# Fitting a nanobody to the N-terminal domain of RimO

A lone histidine sits among leucines and glutamates on a largely helical face of our target, the MTTase N-terminal domain of the ribosomal protein uS12 methylthiotransferase RimO from Anaeromyxobacter sp. The binder facing it is a 126-residue nanobody. Structures and binding changes alike are computed, not measured, and reflect how a predictive model judges each interface.

Target sequence: TRVYLHTLGCPKNRVDSEVMLGTLTGAGYRLERDPAQADVIVVNTCGFIESAKEESVDAIVELAGMKQEGRCKKLVVTGCLVQRHAEELSAELPEVDHFLGTGAYAEIARVVSDAQA

Starting nanobody: EVQLLESGGGLVQAGDSLRLSCAASGRTSSIRRMGWFRQAPGKEREFVAAILRLFGLKYYADSVKGRFTISRDNAKNTVYLQMNSLKPEDTAIYYCAAGSSLSRRYTRNPNYVDYWGQGTQVTVSS

Predicted complex (target, then binder):
């Protein structure tokens, strides 16, 4: 199973993405650098300022296209945008299979495994 | 079916302000963005501004940034374009546009507009 991780926003998101990458590789997932070839896509979002929200929404929408144009079976969205706006995101983005808040990064391998089921 | 009804166009002098409205009616639940395009005589229809339902995110053409403000009244399914510091170059027919795509890339592309209004004329004299 190949996982693409897209990281947006601030330096703290980069650290959180490194934690998630370590968890995924420790669980035996292969990391993919081309989102069109990924079975699972994870988007680590930022939402503290309007331009970061714009970037995050744009990235989610673009990568959701890989469910039709690529190999993506599951789309997971995480990060501070999710932590702050989970209900609104869930209502507006039915293409996203799982939302994880910032406190749940350690659960990424379990969520990716559920996305495969 | 969605219908879009524009209002607020007219003749003004350079430097004036004008506010356009676009009311959406019908089956509006699929609309995820609304906005405005404009077409001057002899030119192609060009993007002006858009507002997304999600977060109220706003996008503007470079030529109008700082002068135009898009806003929305969700209770009325209505979007507004406040046009300040108008210039003769802003003279055009302004079209309300609505679509289901949230992509920033597609927001500026008239081919991804699902519904158009009939247009309202804005004329800015020098």
């Amino acid at each position: 199973t190949r996982v693409y991780l897209h990281t947006l926003g601030c330096p703290k998101n980069r650290v959180d993405s490194e934690v998630m990458l370590g968890t995924l590789t420790g669980a035996g997932y292969r990391l993919e650098r081309d989102p069109a070839q990924a079975d699972v896509i994870v988007v680590n979002t930022c939402g503290f300022i309007e331009s970061a929200k714009e970037e995050s929404v744009d990235a989610i929408v673009e990568l959701a296209g890989m469910k039709q144009e690529g190999r993506c079976k599951k789309l997971v969205v995480t990060g501070c945008l999710v932590q702050r706006h989970a209900e609104e995101l869930s209502a507006e983005l039915p293409e996203v299979d799982h939302f994880l808040g910032t406190g749940a990064y350690a659960e990424i391998a379990r969520v990716v495994s559920d996305a495969q089921a | 079916e969605v219908q879009l009804l524009e209002s607020g166009g007219g003749l003004v002098q350079a430097g004036d302000s004008l506010r356009l409205s676009c009311a959406a009616s019908g089956r509006t639940s699929s609309i995820r963005r609304m906005g405005w395009f404009r077409q001057a005589p002899g030119k192609e229809r060009e993007f002006v501004a858009a507002i997304l339902r999600l977060f109220g995110l706003k996008y503007y053409a470079d030529s109008v940034k700082g002068r135009f403000t898009i806003s929305r009244d969700n209770a009325k399914n209505t979007v507004y374009l406040q046009m300040n510091s108008l210039k003769p170059e802003d003279t055009a027919i302004y079209y309300c546009a609505a679509g289901s795509s949230l992509s920033r890339r597609y927001t500026r592309n008239p081919n991804y507009v699902d519904y158009w209004g009939q247009g309202t004329q804005v004329t800015v004299s020098s």

Numbering runs sequentially along each chain, with no antibody scheme. Mutations are always in the binder. Each mutant is built on and compared with the reference, the best design so far, and its mutations carry forward only if it becomes the new reference.

## 1. F55D and S103E

Problem: In CDR2, F55 nestles against target K53, V57, L81, H85, E88 and L89. In CDR3, S103 grazes target V61. In the model, do F55D and S103E tighten or loosen the complex?

Solution: They loosen the predicted complex greatly, leaving no reliable pose. Losing a ring and bringing negative charge to an acidic face could both contribute.

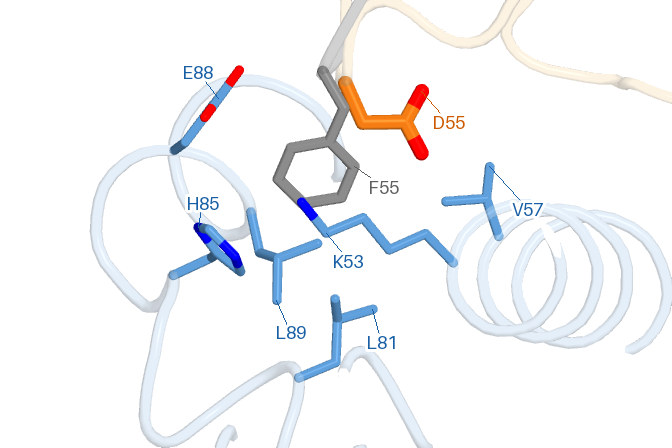
F55D, laid onto the earlier pose, near target V57, L81, H85 and L89, with the old side chain gray, the new one orange and target residues blue. Dashes in these pictures mark polar contacts in a single prediction; the discussion ignores those that don't recur across predictions.

## 2. R32K

Problem: R32 in CDR1 forms a salt bridge with target E95. Is R32K predicted to strengthen or weaken the complex?

Solution: Neither, so the reference stays. K32 trades the bridge for a hydrogen bond to the backbone of target E92, while binder L54 loses touch with target L93. The new bond may offset the losses.

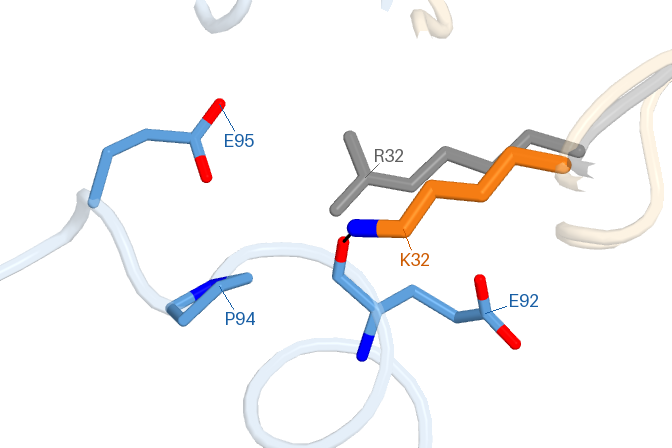
R32K beside target E92, P94 and E95.

## 3. S103R and R105K

Problem: S103 only brushes target V61, and its CDR3 neighbor R105 pairs with target E62. What do S103R and R105K do to predicted binding?

Solution: They strengthen it greatly, giving a new reference. R103 lies against target V61 and E62 and forms salt bridges with E62 and E69. K105 just skims those glutamates, and binder R104 leaves target D58. Arginine's reach and charge plausibly suit this spot, though the mutations are not tested separately.

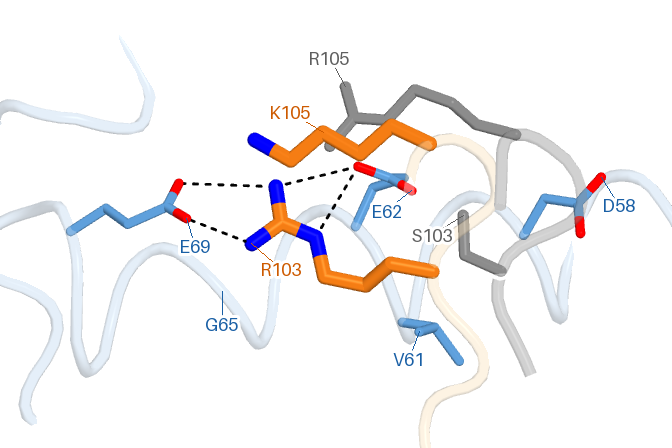
S103R and R105K with target D58, V61, E62, G65 and E69.

## 4. Y106W

Problem: Y106 in CDR3 lightly touches target E69. How would Y106W change the modelled interaction?

Solution: It would weaken it. W106 rests on target V61, but binder R103 loses its bridge to target E69, and binder R32 its links to target E92 and E95. The larger ring may unsettle these polar contacts.

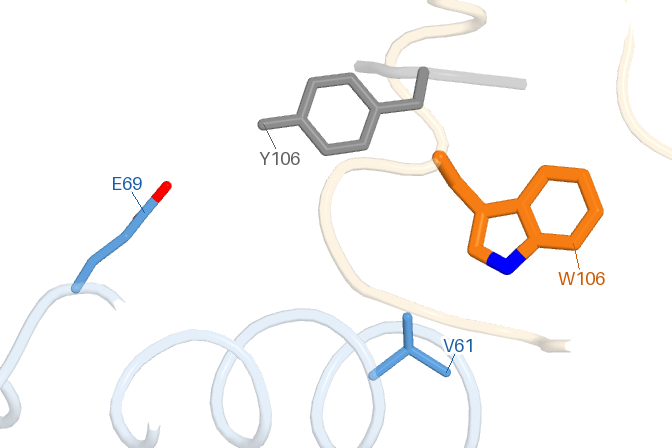
Y106W near target V61 and E69.

## 5. Y106F

Problem: Y106F removes only the hydroxyl from that tyrosine bordering target E69. Could it cost the binder some of its predicted grip?

Solution: Yes, the modelled grip loosens sharply. F106 makes no lasting contact. Binder K105 gains a salt bridge with target D58, while binder R32 loses its bridge to target E95. These changes don't readily explain so large a drop.

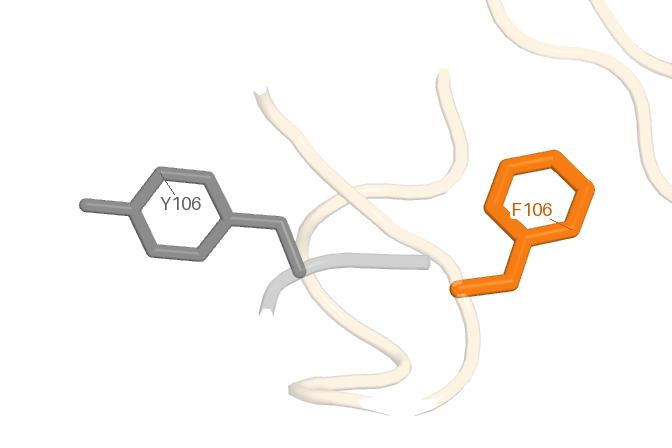
Y106F, with the old binder laid onto the new pose and no target residue close enough to draw.

## 6. R103W

Problem: R103 lies along target V61 and E62, pairing with E62 and E69. Does R103W strengthen the binder's predicted hold?

Solution: No, modelled binding gets much weaker. W103 settles instead against target A64, G65, Q68 and E95, and binder R32 loses its hydrogen bond to target E92. Apparently a broad, neutral ring cannot substitute for the salt bridges.

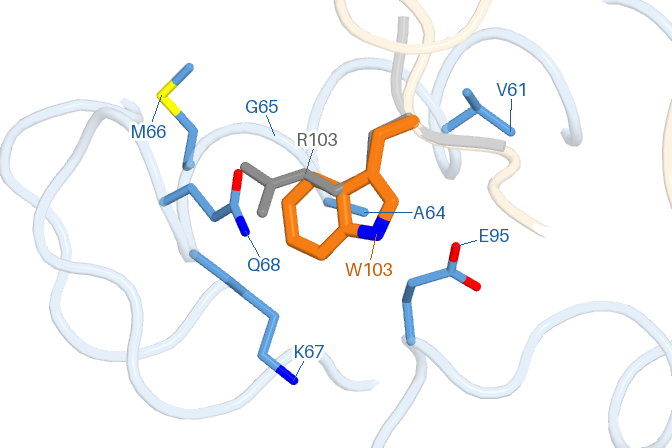
R103W, with the old binder laid onto the new pose, near target A64, G65, Q68 and E95.

## 7. R32K, F55L and R103G

Problem: R32 links to target E92 and E95, F55 covers the patch around target L81 and H85, and R103 bridges target E62 and E69. In the model, do R32K, F55L and R103G tighten or loosen the complex?

Solution: They loosen it severely, and no dependable pose is predicted. R32K alone was harmless in the starting design, so suspicion falls on the smaller side chain at 55 and the missing one at 103.

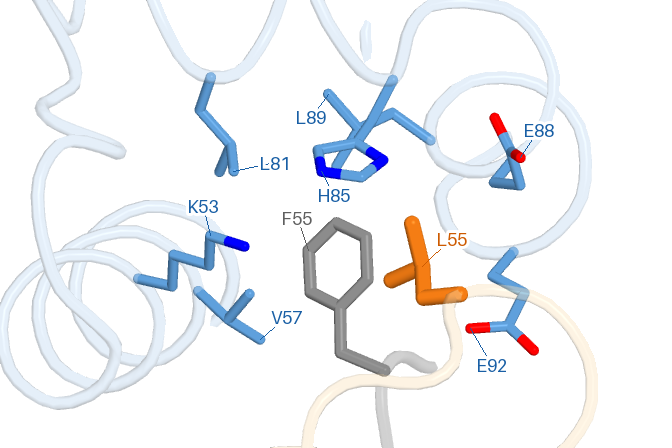
F55L with target K53, V57, L81, H85, E88, L89 and E92.

## 8. R32E, R53K and L54I

Problem: R32 pairs with target E95, and R53 in CDR2 with target E92. L54 tucks against target V57, E88, L89, E92 and L93. Are R32E, R53K and L54I predicted to strengthen or weaken the complex?

Solution: They weaken it heavily, and the model cannot place the binder with confidence. E32 could repel the target's glutamates, but the subtler mutations may share the blame.

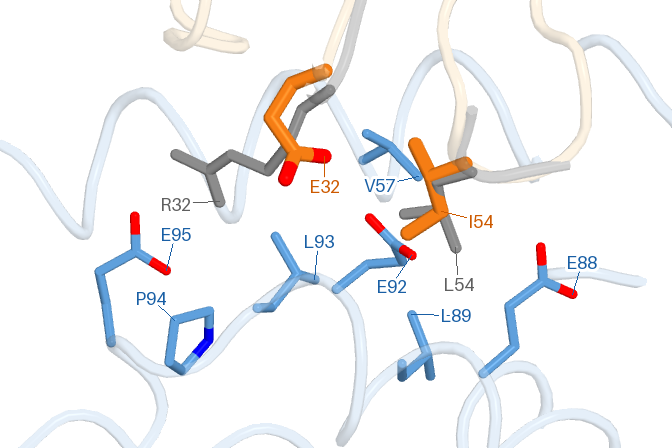
L54I and R32E near target V57, L89, E92, L93 and E95.

## 9. K58T, R103S and K105R

Problem: K58 in CDR2 grazes target E54. R103 bridges target E62 and E69, which K105 skims. What do K58T, R103S and K105R do to predicted binding?

Solution: They weaken it greatly. T58 still grazes target E54 and R105 regains target E62, but S103 merely brushes target V61. Binder R32 also loses its bond to target E92. Undoing mutant 3 is the likeliest cause.

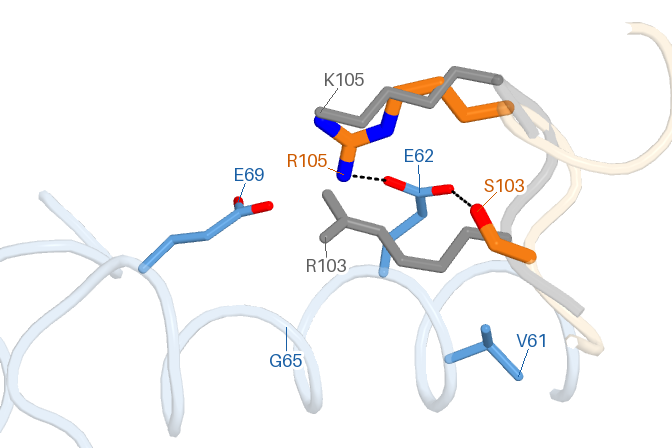
R103S and K105R with target V61, E62, G65 and E69.

## 10. L52W, R53K and L54R

Problem: In CDR2, L52 brushes target V57, R53 pairs with target E92, and L54 sits against target V57, L89 and L93. How would L52W, R53K and L54R change the modelled interaction?

Solution: They would weaken it drastically, with no trustworthy pose. Even on an acidic target, arginine may be unwelcome in a greasy spot, and tryptophan may crowd the loop.

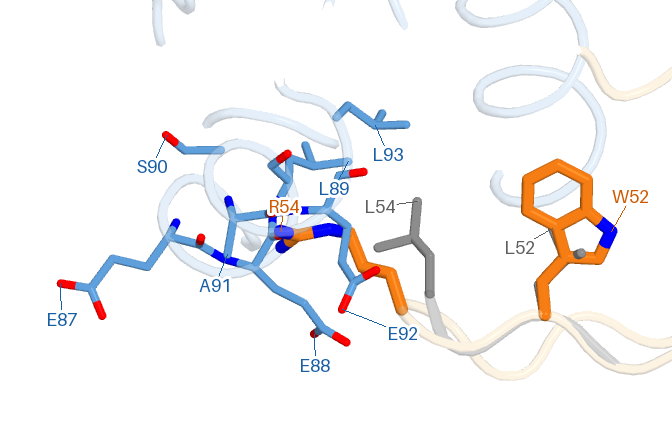
L54R and L52W, laid onto the earlier pose, near target E88, L89, E92 and L93.

## 11. R103S, K105R and T107L

Problem: R103 pairs with target E62 and E69, K105 lightly touches both, and T107 in CDR3 has no stable contact. Could R103S, K105R and T107L cost the binder some of its predicted grip?

Solution: Yes, the modelled grip loosens a great deal. S103 just grazes target V61, R105 bridges target E69, and L107 finds no partner. As in mutant 9, arginine at 105 seems unable to replace arginine at 103.

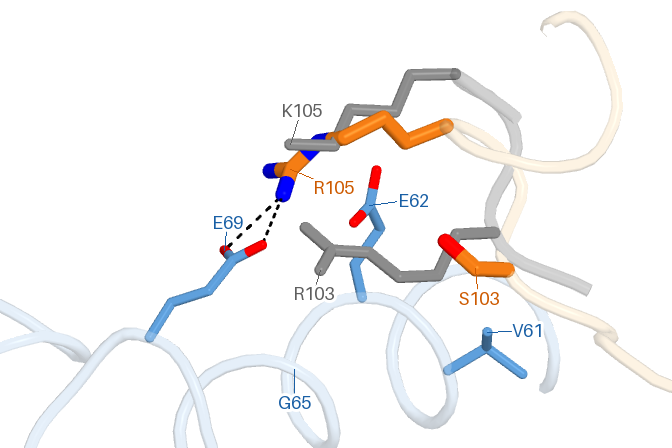
R103S and K105R beside target V61, E62, G65 and E69.

## 12. L54M and Y59F

Problem: L54 fits against target V57, E88, L89, E92 and L93. Y59 in CDR2 leans on target E54 and hydrogen-bonds to target D58. Do L54M and Y59F strengthen the predicted hold?

Solution: No, modelled binding gets far weaker. M54 slips off target E88 and L89, and F59, lacking the hydroxyl, keeps no regular contact. Either loss could matter.

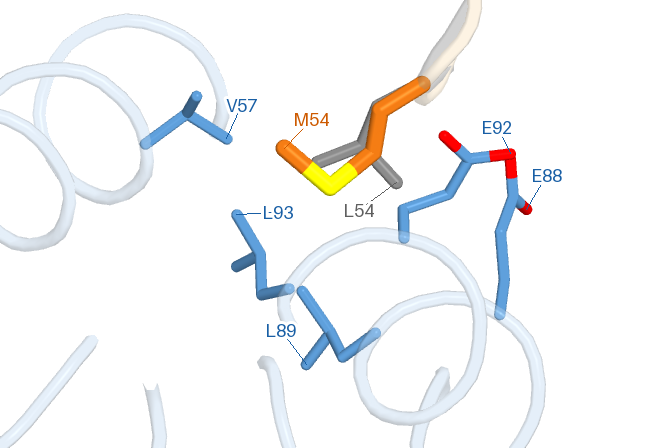
L54M with target V57, E88, L89, E92 and L93.

## 13. Y59K

Problem: Y59 meets two target acids, E54 and D58. In the model, does Y59K tighten or loosen the complex?

Solution: It tightens the predicted complex and becomes the reference. K59 stays against target E54 and forms salt bridges with both acids. A flexible, positive side chain probably suits them better than a neutral hydroxyl does.

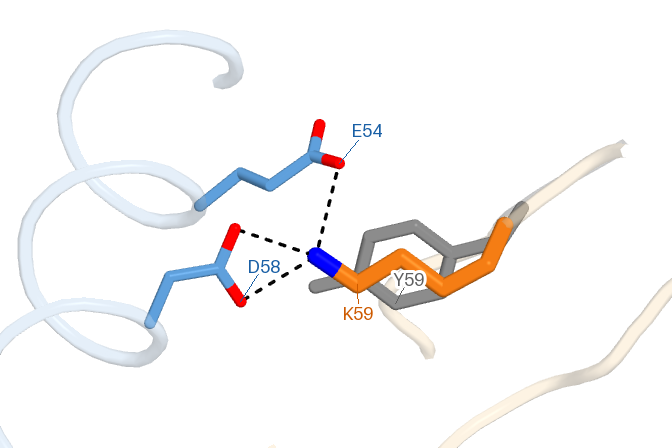
Y59K with target E54 and D58.

## 14. S101G, Y106Q and N111G

Problem: In CDR3, S101 and N111 have no persistent target contact, and Y106 skims target E69. Are S101G, Y106Q and N111G predicted to strengthen or weaken the complex?

Solution: They strengthen it, and all three join the reference. None of the new residues holds a stable contact, so contacts don't explain the gain. The glycines might let the loop settle more easily, but no mutation can be credited individually.

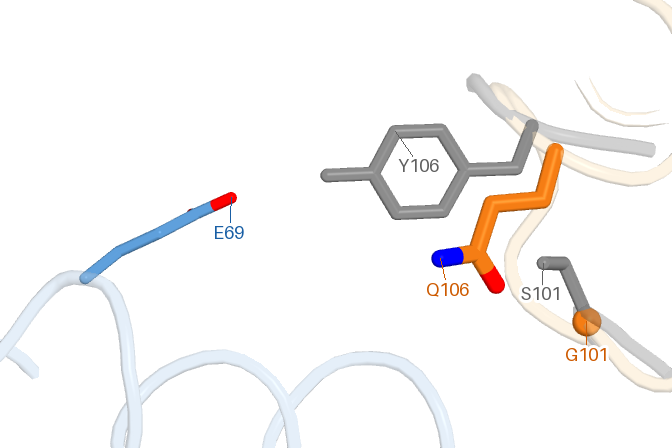
Y106Q and S101G, with target E69.

## 15. K59W, L102Y and R104Y

Problem: K59 bridges target E54 and D58. In CDR3, L102 rests on target V61, and R104 now makes a backbone hydrogen bond to target E62. What do K59W, L102Y and R104Y do to predicted binding?

Solution: They weaken it greatly, and no convincing pose emerges. The mutant gives up two positive charges and adds bulky rings, either of which could spoil the fit.

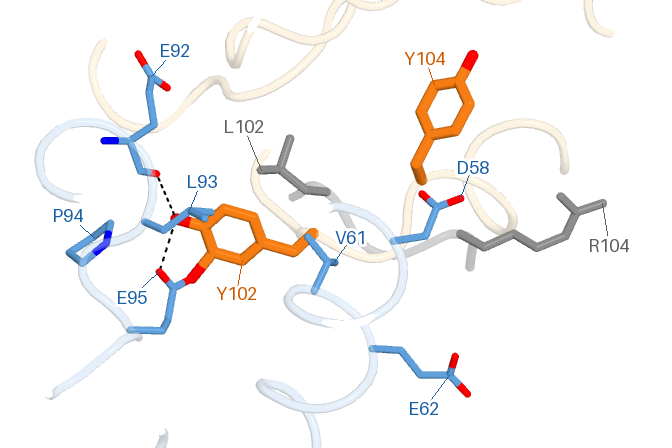
L102Y and R104Y near target D58, V61 and E62.

## 16. L52I, L54D and R103M

Problem: L52 grazes target V57, L54 nestles by target V57, L89 and L93, and R103 bridges target E62 and E69. How would L52I, L54D and R103M change the modelled interaction?

Solution: They would weaken it badly. The pose shifts: I52 loses contact, D54 only skims target K53 and E88, and M103 brushes target E92. Binder R32 loses its links to target E92 and E95, and binder R53 stops leaning on E92. Both CDR2 and CDR3 have probably lost an anchor.

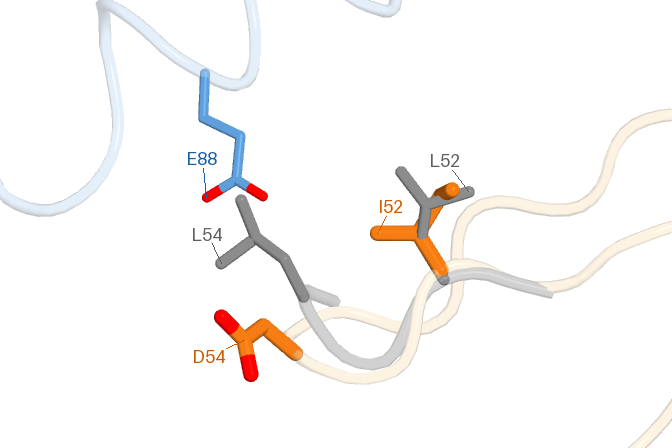
L54D and L52I, with the old binder laid onto the new pose, near target E88.

## 17. R104L

Problem: R104 meets target E62 through a backbone hydrogen bond. Could R104L cost the binder some of its predicted grip?

Solution: Yes, the modelled grip loosens sharply. L104 makes no lasting contact, binder R103 lets go of target E62, and binder R32 loses its bridge to target E95. R104 may help position the loop, or supply useful charge near the target's acids.

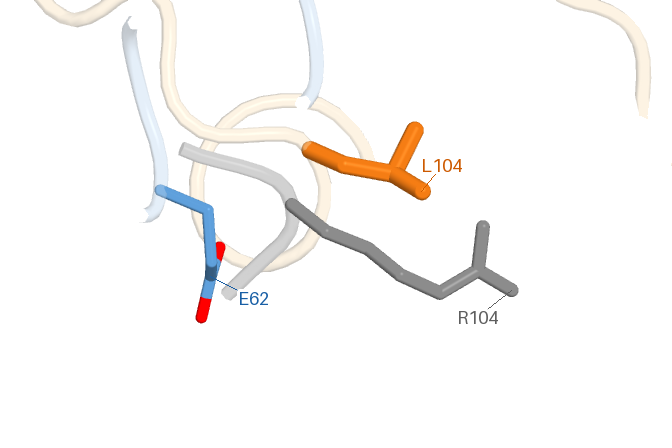
R104L beside target E62.

## 18. L54S

Problem: L54 packs among target V57, E88, L89, E92 and L93. Does L54S strengthen the predicted hold?

Solution: No, modelled binding gets much weaker. S54 retains only target E92, and binder F55 loses target L81. Serine seems too small and polar to fill this spot or brace its neighbor.

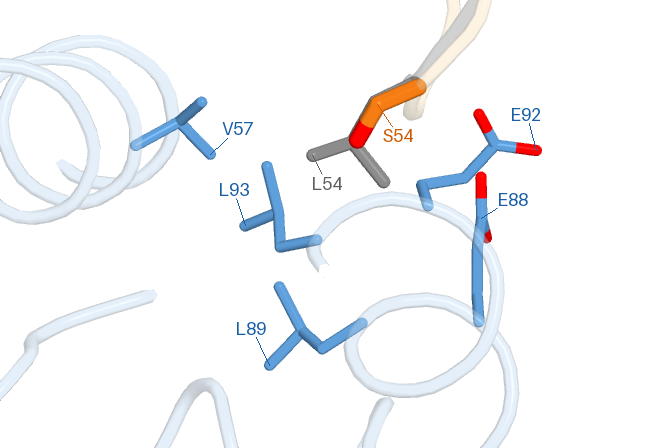
L54S with target V57, E88, L89, E92 and L93.

## What this target wants

The best design is mutant 14, carrying Y59K, S101G, S103R, R105K, Y106Q and N111G. It has a confidently modelled interface and is predicted to bind far better than the start.

Final nanobody: EVQLLESGGGLVQAGDSLRLSCAASGRTSSIRRMGWFRQAPGKEREFVAAILRLFGLKKYADSVKGRFTISRDNAKNTVYLQMNSLKPEDTAIYYCAAGSGLRRKQTRNPGYVDYWGQGTQVTVSS

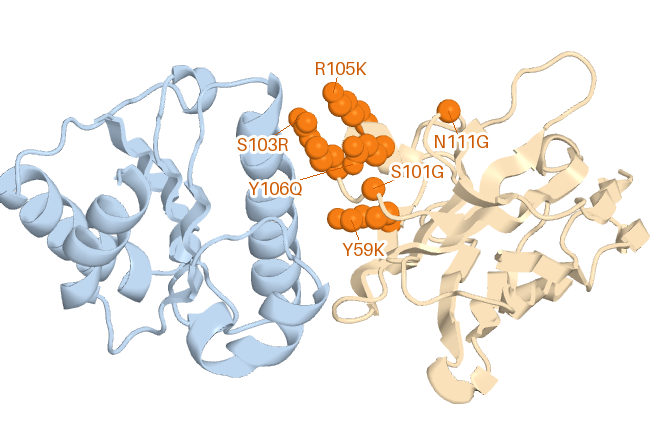
The final complex, with the target pale blue, the binder pale orange and side chains that differ from the start as orange spheres.

The predictions favor a hydrophobic center surrounded by positive charge. Binder L54 and F55 cover the patch formed by target V57, L81, H85, L89 and L93, with binder L57 alongside and binder L102 on target V61. Leucine at 54 and phenylalanine at 55 look worth keeping, though only 54 is tested alone.

Around that center, the model favors long basic side chains: R103 for target E62 and E69, K59 for target E54 and D58, and R104 near target E62. Binder R53, K105 and R32 pair with target E92, E69 and E95 respectively, and lysine is tolerated at 32 in the starting design.

The predictions argue against shrinking L54, removing the charge at 103 or 104, and putting tryptophan or phenylalanine at 106. Every mutant that adds an acid also fares poorly in the model, though always alongside other mutations.